Q: The target is the bacterial hydrogenase nickel incorporation protein HypB: MHRTAVKKVVLEGVLDANDALAQANRQAFDHAGNFVVNMMSSPGAGKTALLEHTLDRTLGKVRIGVLEGDVQTTLDADRLARFHAPIVQVNTGAGFGGECHLDANMVRSGLAELPLHDIDVLVIENVGNLVCPAEFKVGEDVRVMVYAITEGEEKPLKYPLMFRSADLVLVNKMDLLPHLHFDLEKFLRNLDAVNPGVERILTSAATGRGVDEWCSWLTGRHKD

The starting nanobody, numbered sequentially, is: EVQLVESGGGLVQPGGSLRLSCAASGSISSIKSKAWYRQAPGKGRELVAGIVLRDITIYADSVKGRFTISRDNAKNTLYLQMNSLRPEDTAVYYCAFGRLGTLNEDDFDYWGQGTLVTVSS

Structure prediction before any mutation:
């Protein structure tokens, strides 16, 4: 048997099984009344920092839970723990073979540790990768892409599936704009070429820019 | 295994047209990205146009409005219609198929041998 043929069959079976588990996750979320966000990015885009601000600004207004995906470490979950929101971490490196994404089975394993009936909005912080997560639905309502301007203008054209799948793009690290050769208009044209008219918010976790707008977007969608 | 064979290159005058074809043989059910690249003498290889999945079509700025990528699934063939050709379009054109949903050059699994397009008066 050819190694390439064996890998191809295994991948197809993983995606079919994933969709069935994603539907089961969807049913659990619907039963508990959760609005579920799959938060995606490249590595180092600032997802966790934005989540810290989100938890801080929504305290007492919306009950947010977090499912954290991480390849090798608990560092992101440890940062979020101080906000006393329900948080679970699924380490994709330990026992899952170092996956570059969260799949529906990994999300399902984490759901057993979350009080879903006490959560209005579940944020799934996916592994930072521009390829793998695009293929794996996990039962989410929406996909939010966090994109740092340090990545340049051309990533939407190189990773069109990921950017096409986004329902909202947070253009992050805008505080760095004066210090970079980054052409925002070119980036937005490239984004529109792949995902015409997609909603975007210019953000900075460092300064708080756009965070209130993002929180309003998030809380407005959970309302039923 | 997938094999890709390009055809349709040749010599053409500025303002002319050519249609490139890329015939694919083998199993293509897992292919998510299909693209045309080109490489001019002394330059790096660059994306010309790509299709991701069914409906995401991307063009380089330099060819937008002049080139059209298309496919015929019944014939397992990818096309590049090139109109209003310019001397700077002179290059070897390569067909590429990939199993990932990207148009990053390094992510493509299968490449053709290339077909030469020369645009000169």
């Amino acid at each position: 048997m050819h190694r390439t043929a064996v890998k191809k069959v295994v991948l197809e079976g993983v995606l079919d099984a994933n969709d069935a588990l994603a539907q089961a996750n969807r049913q659990a979320f619907d039963h508990a009344g959760n609005f579920v966000v799959n938060m995606m990015s490249s590595p180092g885009a600032g997802k966790t920092a934005l989540l810290e601000h989100t938890l801080d600004r929504t305290l007492g207004k919306v009950r947010i839970g977090v499912l954290e995906g991480d390849v090798q470490t608990t560092l992101d979950a440890d940062r979020l723990a101080r906000f006393h929101a329900p948080i679970v971490q699924v380490n994709t490196g330990a026992g899952f073979g170092g996956e570059c994404h969260l799949d529906a089975n990994m999300v399902r394993s984490g759901l057993a540790e979350l009080p879903l009936h006490d959560i209005d909005v579940l944020v799934i912080e996916n592994v930072g990768n521009l390829v793998c997560p695009a293929e794996f639905k996990v039962g989410e309502d929406v996909r939010v892409m966090v994109y740092a301007i340090t990545e340049g203008e051309e990533k939407p054209l190189k990773y069109p599936l990921m950017f096409r799948s986004a329902d909202l793009v947070l253009v992050n690290k805008m505080d760095l704009l004066p210090h970079l050769h980054f052409d925002l208009e070119k980036f937005l044209r490239n984004l529109d070429a792949v995902n015409p008219g997609v909603e975007r918010i210019l953000t900075s976790a460092a300064t708080g820019r756009g965070v209130d707008e993002w929180c309003s977007w998030l809380t407005g969608r959970h309302k039923d | 295994e997938v094999q890709l064979v390009e055809s349709g290159g040749g010599l053409v005058q500025p303002g002319g047209s050519l249609r490139l074809s890329c015939a694919a043989s083998g199993s293509i059910s897992s292919i998510k990205s299909k693209a045309w690249y080109r490489q001019a003498p002394g330059k790096g290889r660059e994306l010309v146009a790509g299709i991701v999945l069914r409906d995401i079509t991307i063009y380089a700025d330099s060819v937008k409005g002049r080139f059209t990528i298309s496919r015929d699934n019944a014939k397992n063939t990818l096309y590049l219609q090139m109109n209003s050709l310019r001397p700077e379009d002179t290059a070897v054109y390569y067909c590429a198929f990939g199993r990932l949903g990207t148009l990053n050059e390094d992510d493509f699994d299968y490449w053709g041998q290339g077909t030469l397009v020369t645009v000169s008066s």

A: Every structure here, and every gain, loss or tie in binding, is computed rather than measured.

Q: The binder's Ile58, in CDR2, rests on the target's Leu157, while Gly101, in CDR3, grazes Pro160 and Leu161. Does Ile58Val/Gly101Glu do anything to binding?

A: Yes, it is predicted to weaken it, and no reliable pose emerges. A charge may be unwelcome beside those nonpolar residues. The start remains the best design so far.

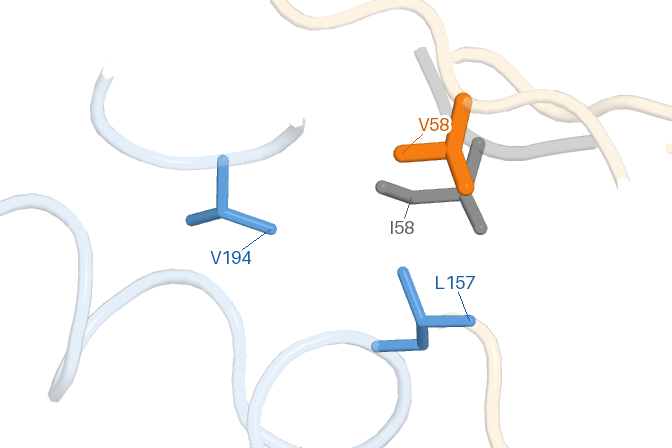
Ile58Val near the target's Leu157 and Val194, with the old side chain gray, the new one orange and target residues blue. The close-ups each come from a single predicted structure, whose polar contacts are dashed; some don't hold up in repeat predictions, and the text doesn't count them.

Q: Ile56, in CDR2, lies against the target's Pro160 and Arg164. What is the expected effect of Ile56Asp with Gly101Arg?

A: Much weaker binding, with no trustworthy pose. Both edits bring charge to a largely nonpolar patch, so either could be responsible.

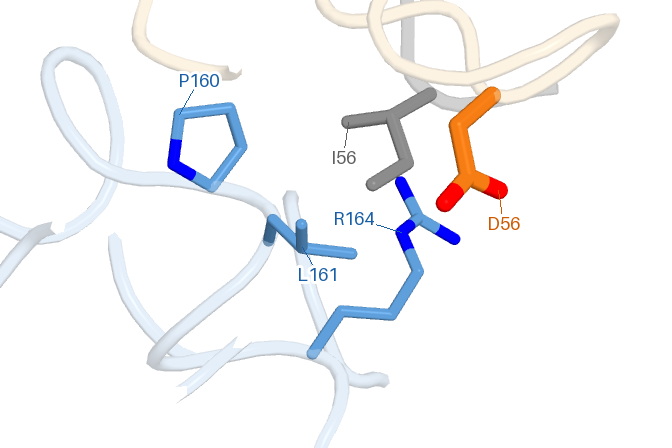
Ile56Asp with the target's Pro160, Leu161 and Arg164.

Q: Lys32, in CDR1, forms a salt bridge with the target's Glu135, and Thr102, in CDR3, touches its Val131 and Tyr159. Does binding survive Lys32His/Thr102Met intact?

A: No, predicted binding falls sharply and the pose is uncertain. Histidine, shorter and mostly uncharged, probably cannot keep the bridge, and methionine may crowd its neighbours.

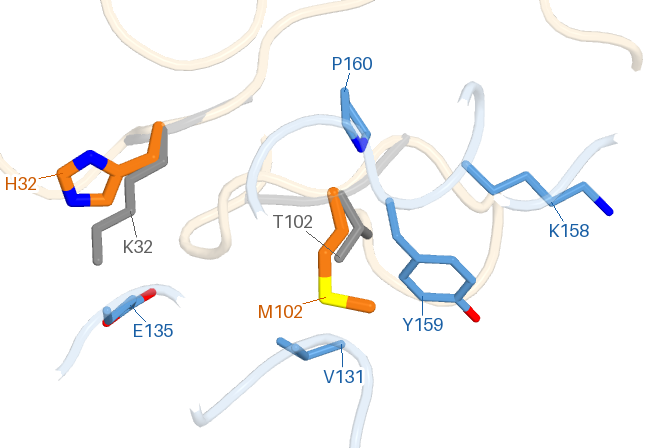
Lys32His/Thr102Met, overlaid on the earlier pose, with the target's Val131, Glu135 and Tyr159.

Q: What does Ile58Val/Phe108Leu do to affinity? Ile58 touches the target's Leu157, while Phe108, in CDR3, makes no lasting contact.

A: It raises predicted affinity greatly, making this the best design so far. Val58 meets the target's Leu157 and Pro160, and framework Leu47 now reaches its Leu157 and Lys158. Leu108 stays off the target. The smaller side chains may let the binder settle closer, though neither edit is isolated.

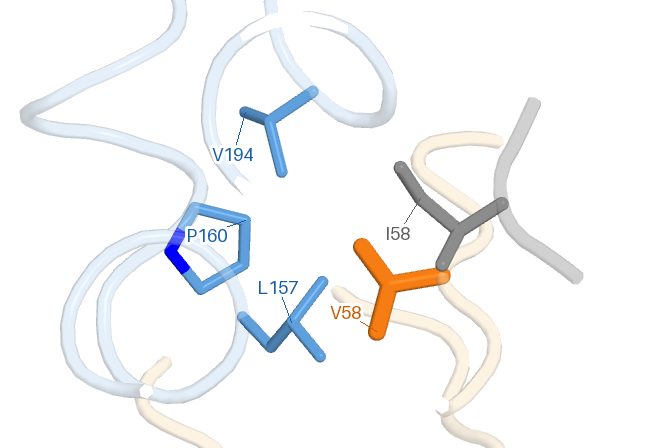
Ile58Val beside the target's Leu157, Pro160 and Val194.

Q: Ile56 now contacts the target's Pro160, Leu161 and Arg164, and Asp107, in CDR3, brushes its Tyr159. Does Ile56Leu/Asp107Thr change binding?

A: Not really, it is predicted to be neutral and is not kept. Leu56 retains the target's Pro160 and Arg164, while Thr107 makes no stable contact. Leucine seems a fair substitute for isoleucine.

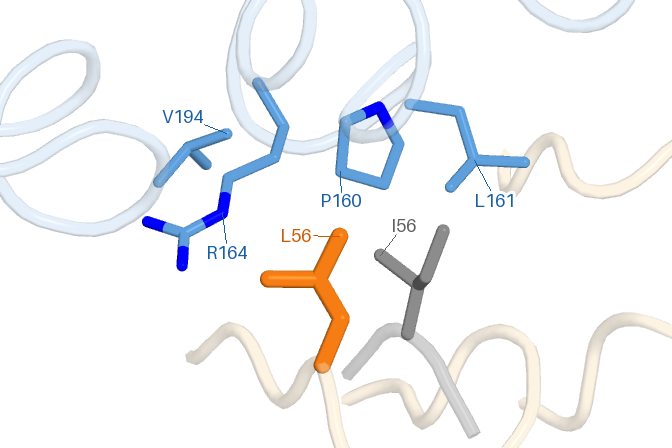
Ile56Leu among the target's Pro160, Leu161 and Arg164.

Q: Val52, in CDR2, sits on the target's Pro160. Asn104, in CDR3, touches its Lys158 and hydrogen-bonds to Tyr159. What should Val52Tyr/Asn104Gly do?

A: It is expected to diminish binding severely, leaving no dependable pose. Tyrosine may be too large for the space, and glycine removes the side chain that met the target's loop.

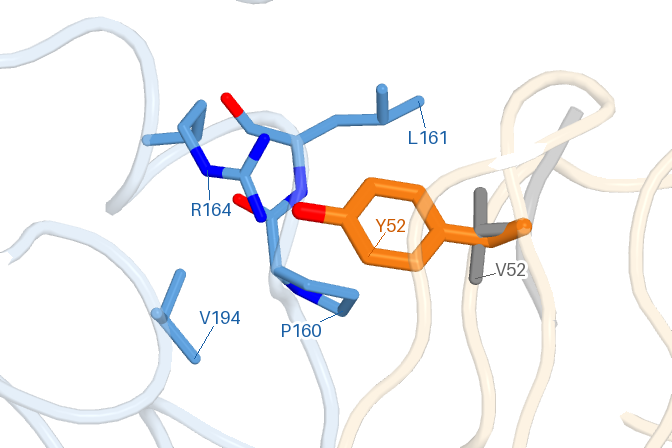
Val52Tyr, overlaid on the earlier pose, near the target's Pro160 and Leu161.

Q: With Ile56 on the target's Pro160, Leu161 and Arg164, and Thr102 on its Val131 and Tyr159, does binding hold up under Ile56Leu/Thr102Ala?

A: Yes, and the predicted improvement makes it the best design so far. Leu56 touches the target's Pro160 and Arg164, Ala102 keeps Tyr159, and Asp107 gains a hydrogen bond to that tyrosine. The smaller alanine may make room for this bond.

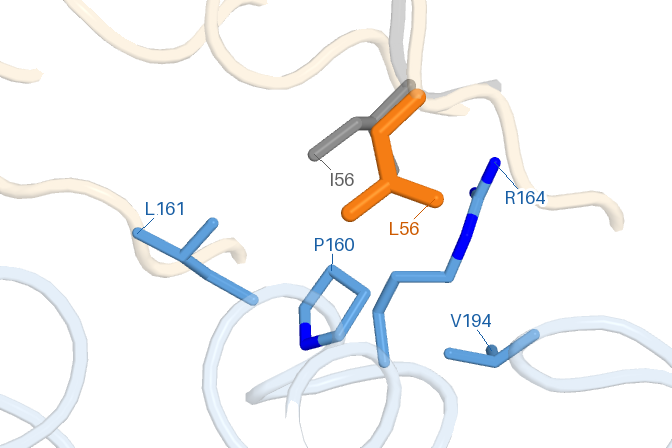
Ile56Leu against the target's Pro160, Leu161 and Arg164.

Q: Leu53, in CDR2, touches the target's Leu161. Asn104 hydrogen-bonds to its Tyr159 and, backbone to backbone, to Lys158. How does Leu53Tyr/Asn104Tyr affect affinity?

A: It lowers computed affinity steeply, with no convincing pose. The rings may be too bulky for these sites.

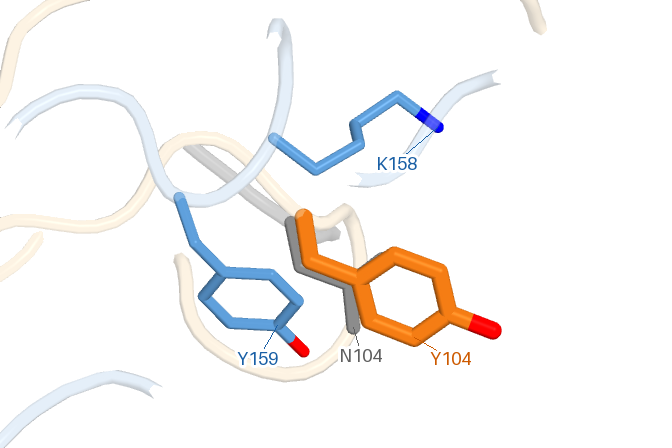
Asn104Tyr beside the target's Lys158 and Tyr159.

Q: Leu56 rests on the target's Pro160 and Arg164, and Gly101 skims its Leu161. Does Leu56Glu/Gly101Tyr make a difference?

A: Yes, predicted binding is far weaker. Glu56 forms a salt bridge with the target's Arg164 but leaves Pro160. Tyr101 reaches the target's Glu135 and Leu161, and Asn104 loses its backbone bond. The new charge pair may be a poor exchange for nonpolar packing, or the ring may be too big.

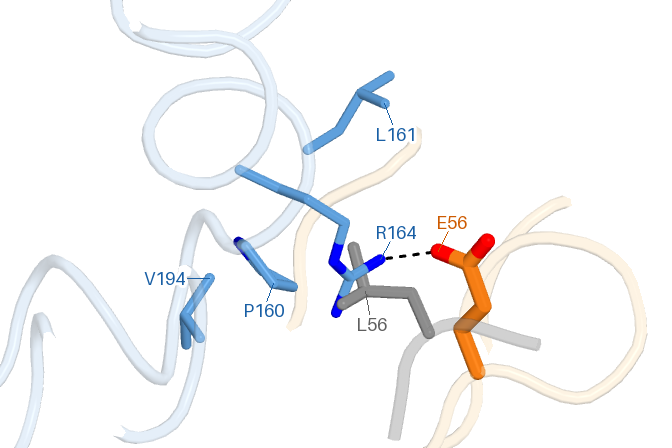
Leu56Glu with the target's Pro160 and Arg164.

Q: Leu103, in CDR3, touches the target's Lys158 and Pro160 and makes a backbone hydrogen bond with Lys158. What is expected from Leu103Pro plus Leu56Ile, also beside Pro160?

A: A large loss of binding, with the pose unresolved. Ile56 has been tolerated before, so proline is the likelier cause: it lacks a backbone NH and restricts the loop's shape.

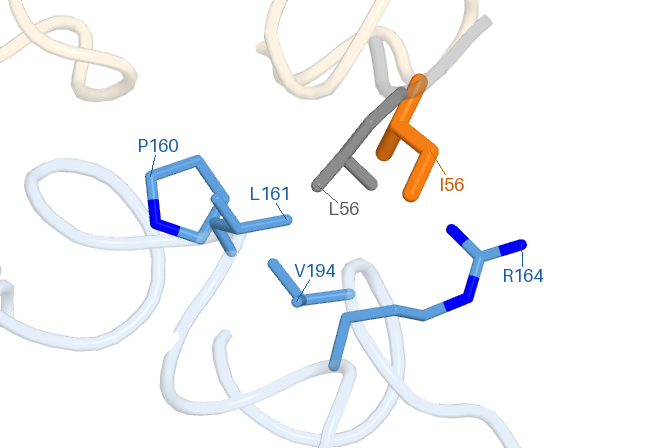
Leu56Ile, overlaid on the earlier pose, near the target's Pro160 and Arg164.

Q: Does binding withstand Leu56Phe/Asp107Trp, given Leu56's hold on the target's Pro160 and Arg164 and Asp107's bond to its Tyr159?

A: No, it weakens in the prediction, and the pose moves. Phe56 adds the target's Val194, and Trp107 meets its Val6, Val131 and Cys132. The binder's Leu100 and Gly101 gain contacts, but Leu47, Leu53 and Val58 lose some. The rings seem to push the binder out of its better fit.

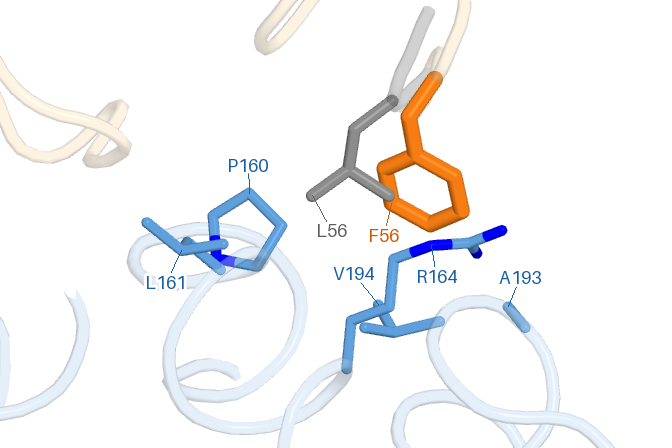
Leu56Phe among the target's Pro160, Arg164 and Val194.

Q: Leu100, in CDR3, leans on the target's Val131, and Asn104 bonds to its Lys158 and Tyr159. What does Leu100Ile/Asn104Tyr do to affinity?

A: It lowers it greatly in the model. Ile100 slips off the target, and Tyr104 touches the same residues as asparagine without hydrogen bonds. Either change could spoil the loop's fit.

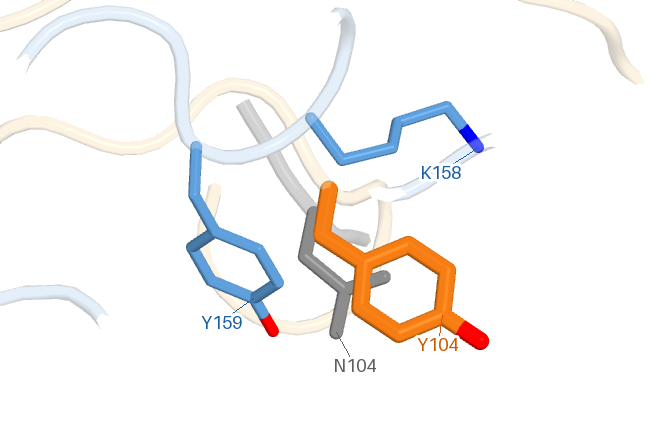
Asn104Tyr against the target's Lys158 and Tyr159.

Q: Leu56 contacts the target's Pro160 and Arg164, and Gly101 only grazes its Leu161. Does Leu56Ile/Gly101Val alter binding?

A: Yes, it is predicted to strengthen it, giving the best design so far. Ile56 covers the target's Pro160 and Leu161, and Val101 meets its Glu135 and Leu161. Valine plausibly fills a gap unsuited to larger or charged residues. Asn104 loses its hydrogen bonds, so these appear dispensable.

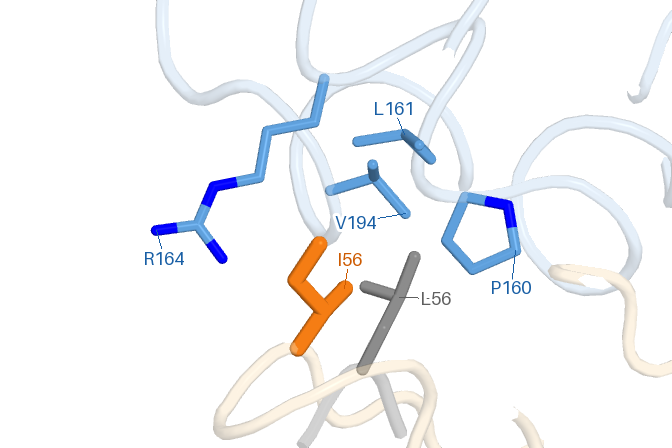
Leu56Ile beside the target's Pro160 and Leu161.

Q: What is the expected effect of Ile56Leu/Asp107Phe, with Ile56 on the target's Pro160 and Leu161 and Asp107 bonded to its Tyr159?

A: Diminished binding. Leu56 trades the target's Leu161 for Arg164, and the binder's Leu53 also leaves Leu161. Phe107 touches the target's Val131 and Tyr159, which perhaps cannot repay the lost bond and packing.

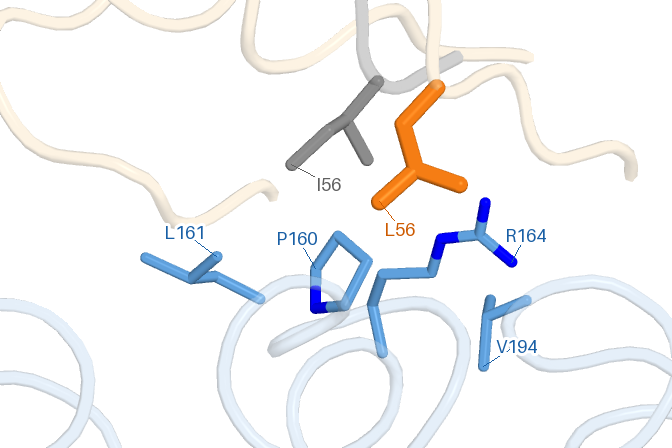
Ile56Leu near the target's Pro160, Leu161 and Arg164.

Q: Leu100 touches the target's Val131, and Asp107 bonds to its Tyr159. Does binding survive Leu100Ile/Asp107Ser?

A: No, the predicted loss is large. Ile100 keeps its contact, Ser107 has no firm partner, and Asn104 regains its bond to the target's Tyr159. Losing aspartate may matter, but the contacts don't explain so steep a fall.

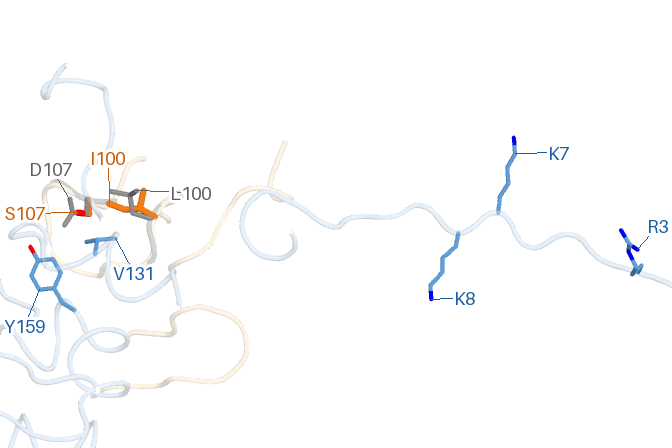
Leu100Ile/Asp107Ser with the target's Lys7, Val131 and Tyr159.

Q: Ile56 lies on the target's Pro160 and Leu161, and Leu103 on its Lys158 and Pro160. What does Ile56Leu/Leu103Ile do to affinity?

A: Nothing meaningful; predicted affinity holds steady, and the edits are dropped. Leu56 adds the target's Arg164, while Ile103 exchanges Pro160 for Leu157 and keeps the backbone bond to Lys158. Similar nonpolar side chains seem interchangeable here.

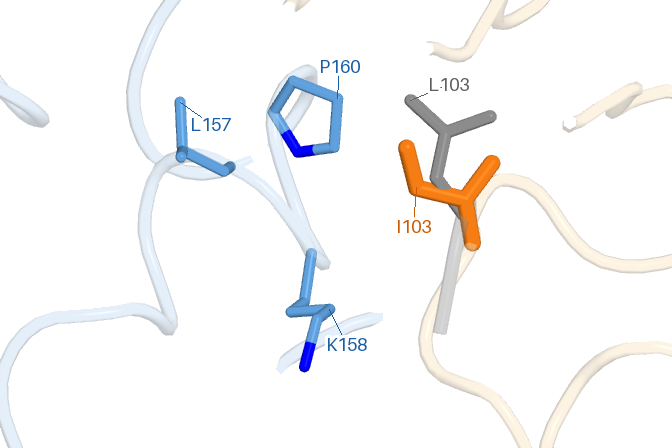
Leu103Ile beside the target's Leu157, Lys158 and Pro160.

Q: Arg99, in CDR3, has no regular partner, and Asn104 touches the target's Lys158 and Tyr159. Does Arg99Val/Asn104Gln do anything?

A: Not really, it is predicted to be neutral and is set aside. Val99 meets the target's Val9, Gln104 hydrogen-bonds to its Lys158 while touching Tyr159, and Asp107 gains a backbone bond to its Lys7. Extra contacts need not mean a better design.

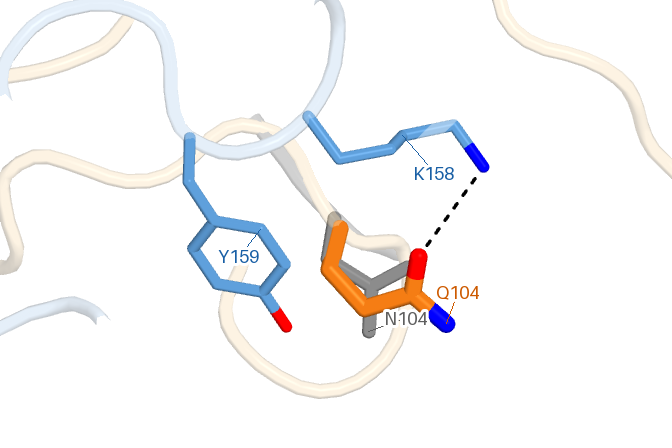
Asn104Gln beside the target's Lys158 and Tyr159.

Q: Which design is best overall?

A: The one carrying Ile58Val/Gly101Val/Thr102Ala/Phe108Leu, predicted to bind far better than the start, with a confidently modelled interface: EVQLVESGGGLVQPGGSLRLSCAASGSISSIKSKAWYRQAPGKGRELVAGIVLRDITVYADSVKGRFTISRDNAKNTLYLQMNSLRPEDTAVYYCAFGRLVALNEDDLDYWGQGTLVTVSS

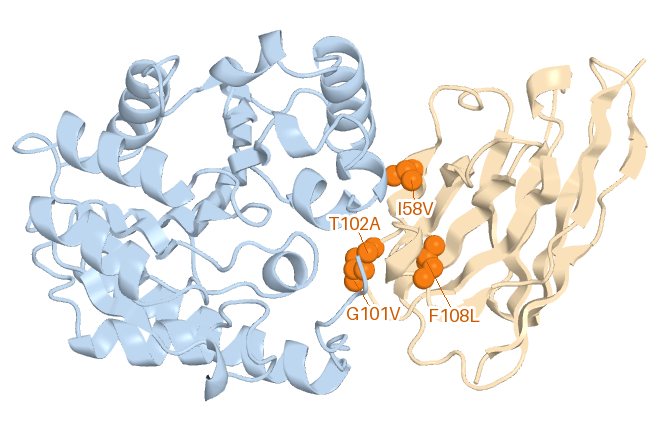
The final complex, with the target pale blue, the binder pale orange and changed side chains as orange spheres.

Q: What does this target want from a binder?

A: The predictions favor compact nonpolar side chains around the target's Leu157 to Leu161: the binder's Leu47, Val52, Leu53, Val58, Val101 and Ala102, with leucine or isoleucine at 56 and 103. Leu100 covers the target's Val131, and Leu108 may help indirectly.

The favored polar contacts run from the binder's Lys32 to Glu135, Asp61 to Arg189, Asp107 to Tyr159, and Leu103's backbone to Lys158, with asparagine or glutamine at 104.

Since the edits come in pairs, individual blame is uncertain. Still, the predictions argue against charges at the binder's 56 and 101, proline at 103, isoleucine at 100, glycine at 104, and aromatic rings at 52, 53, 56, 101, 104 and 107.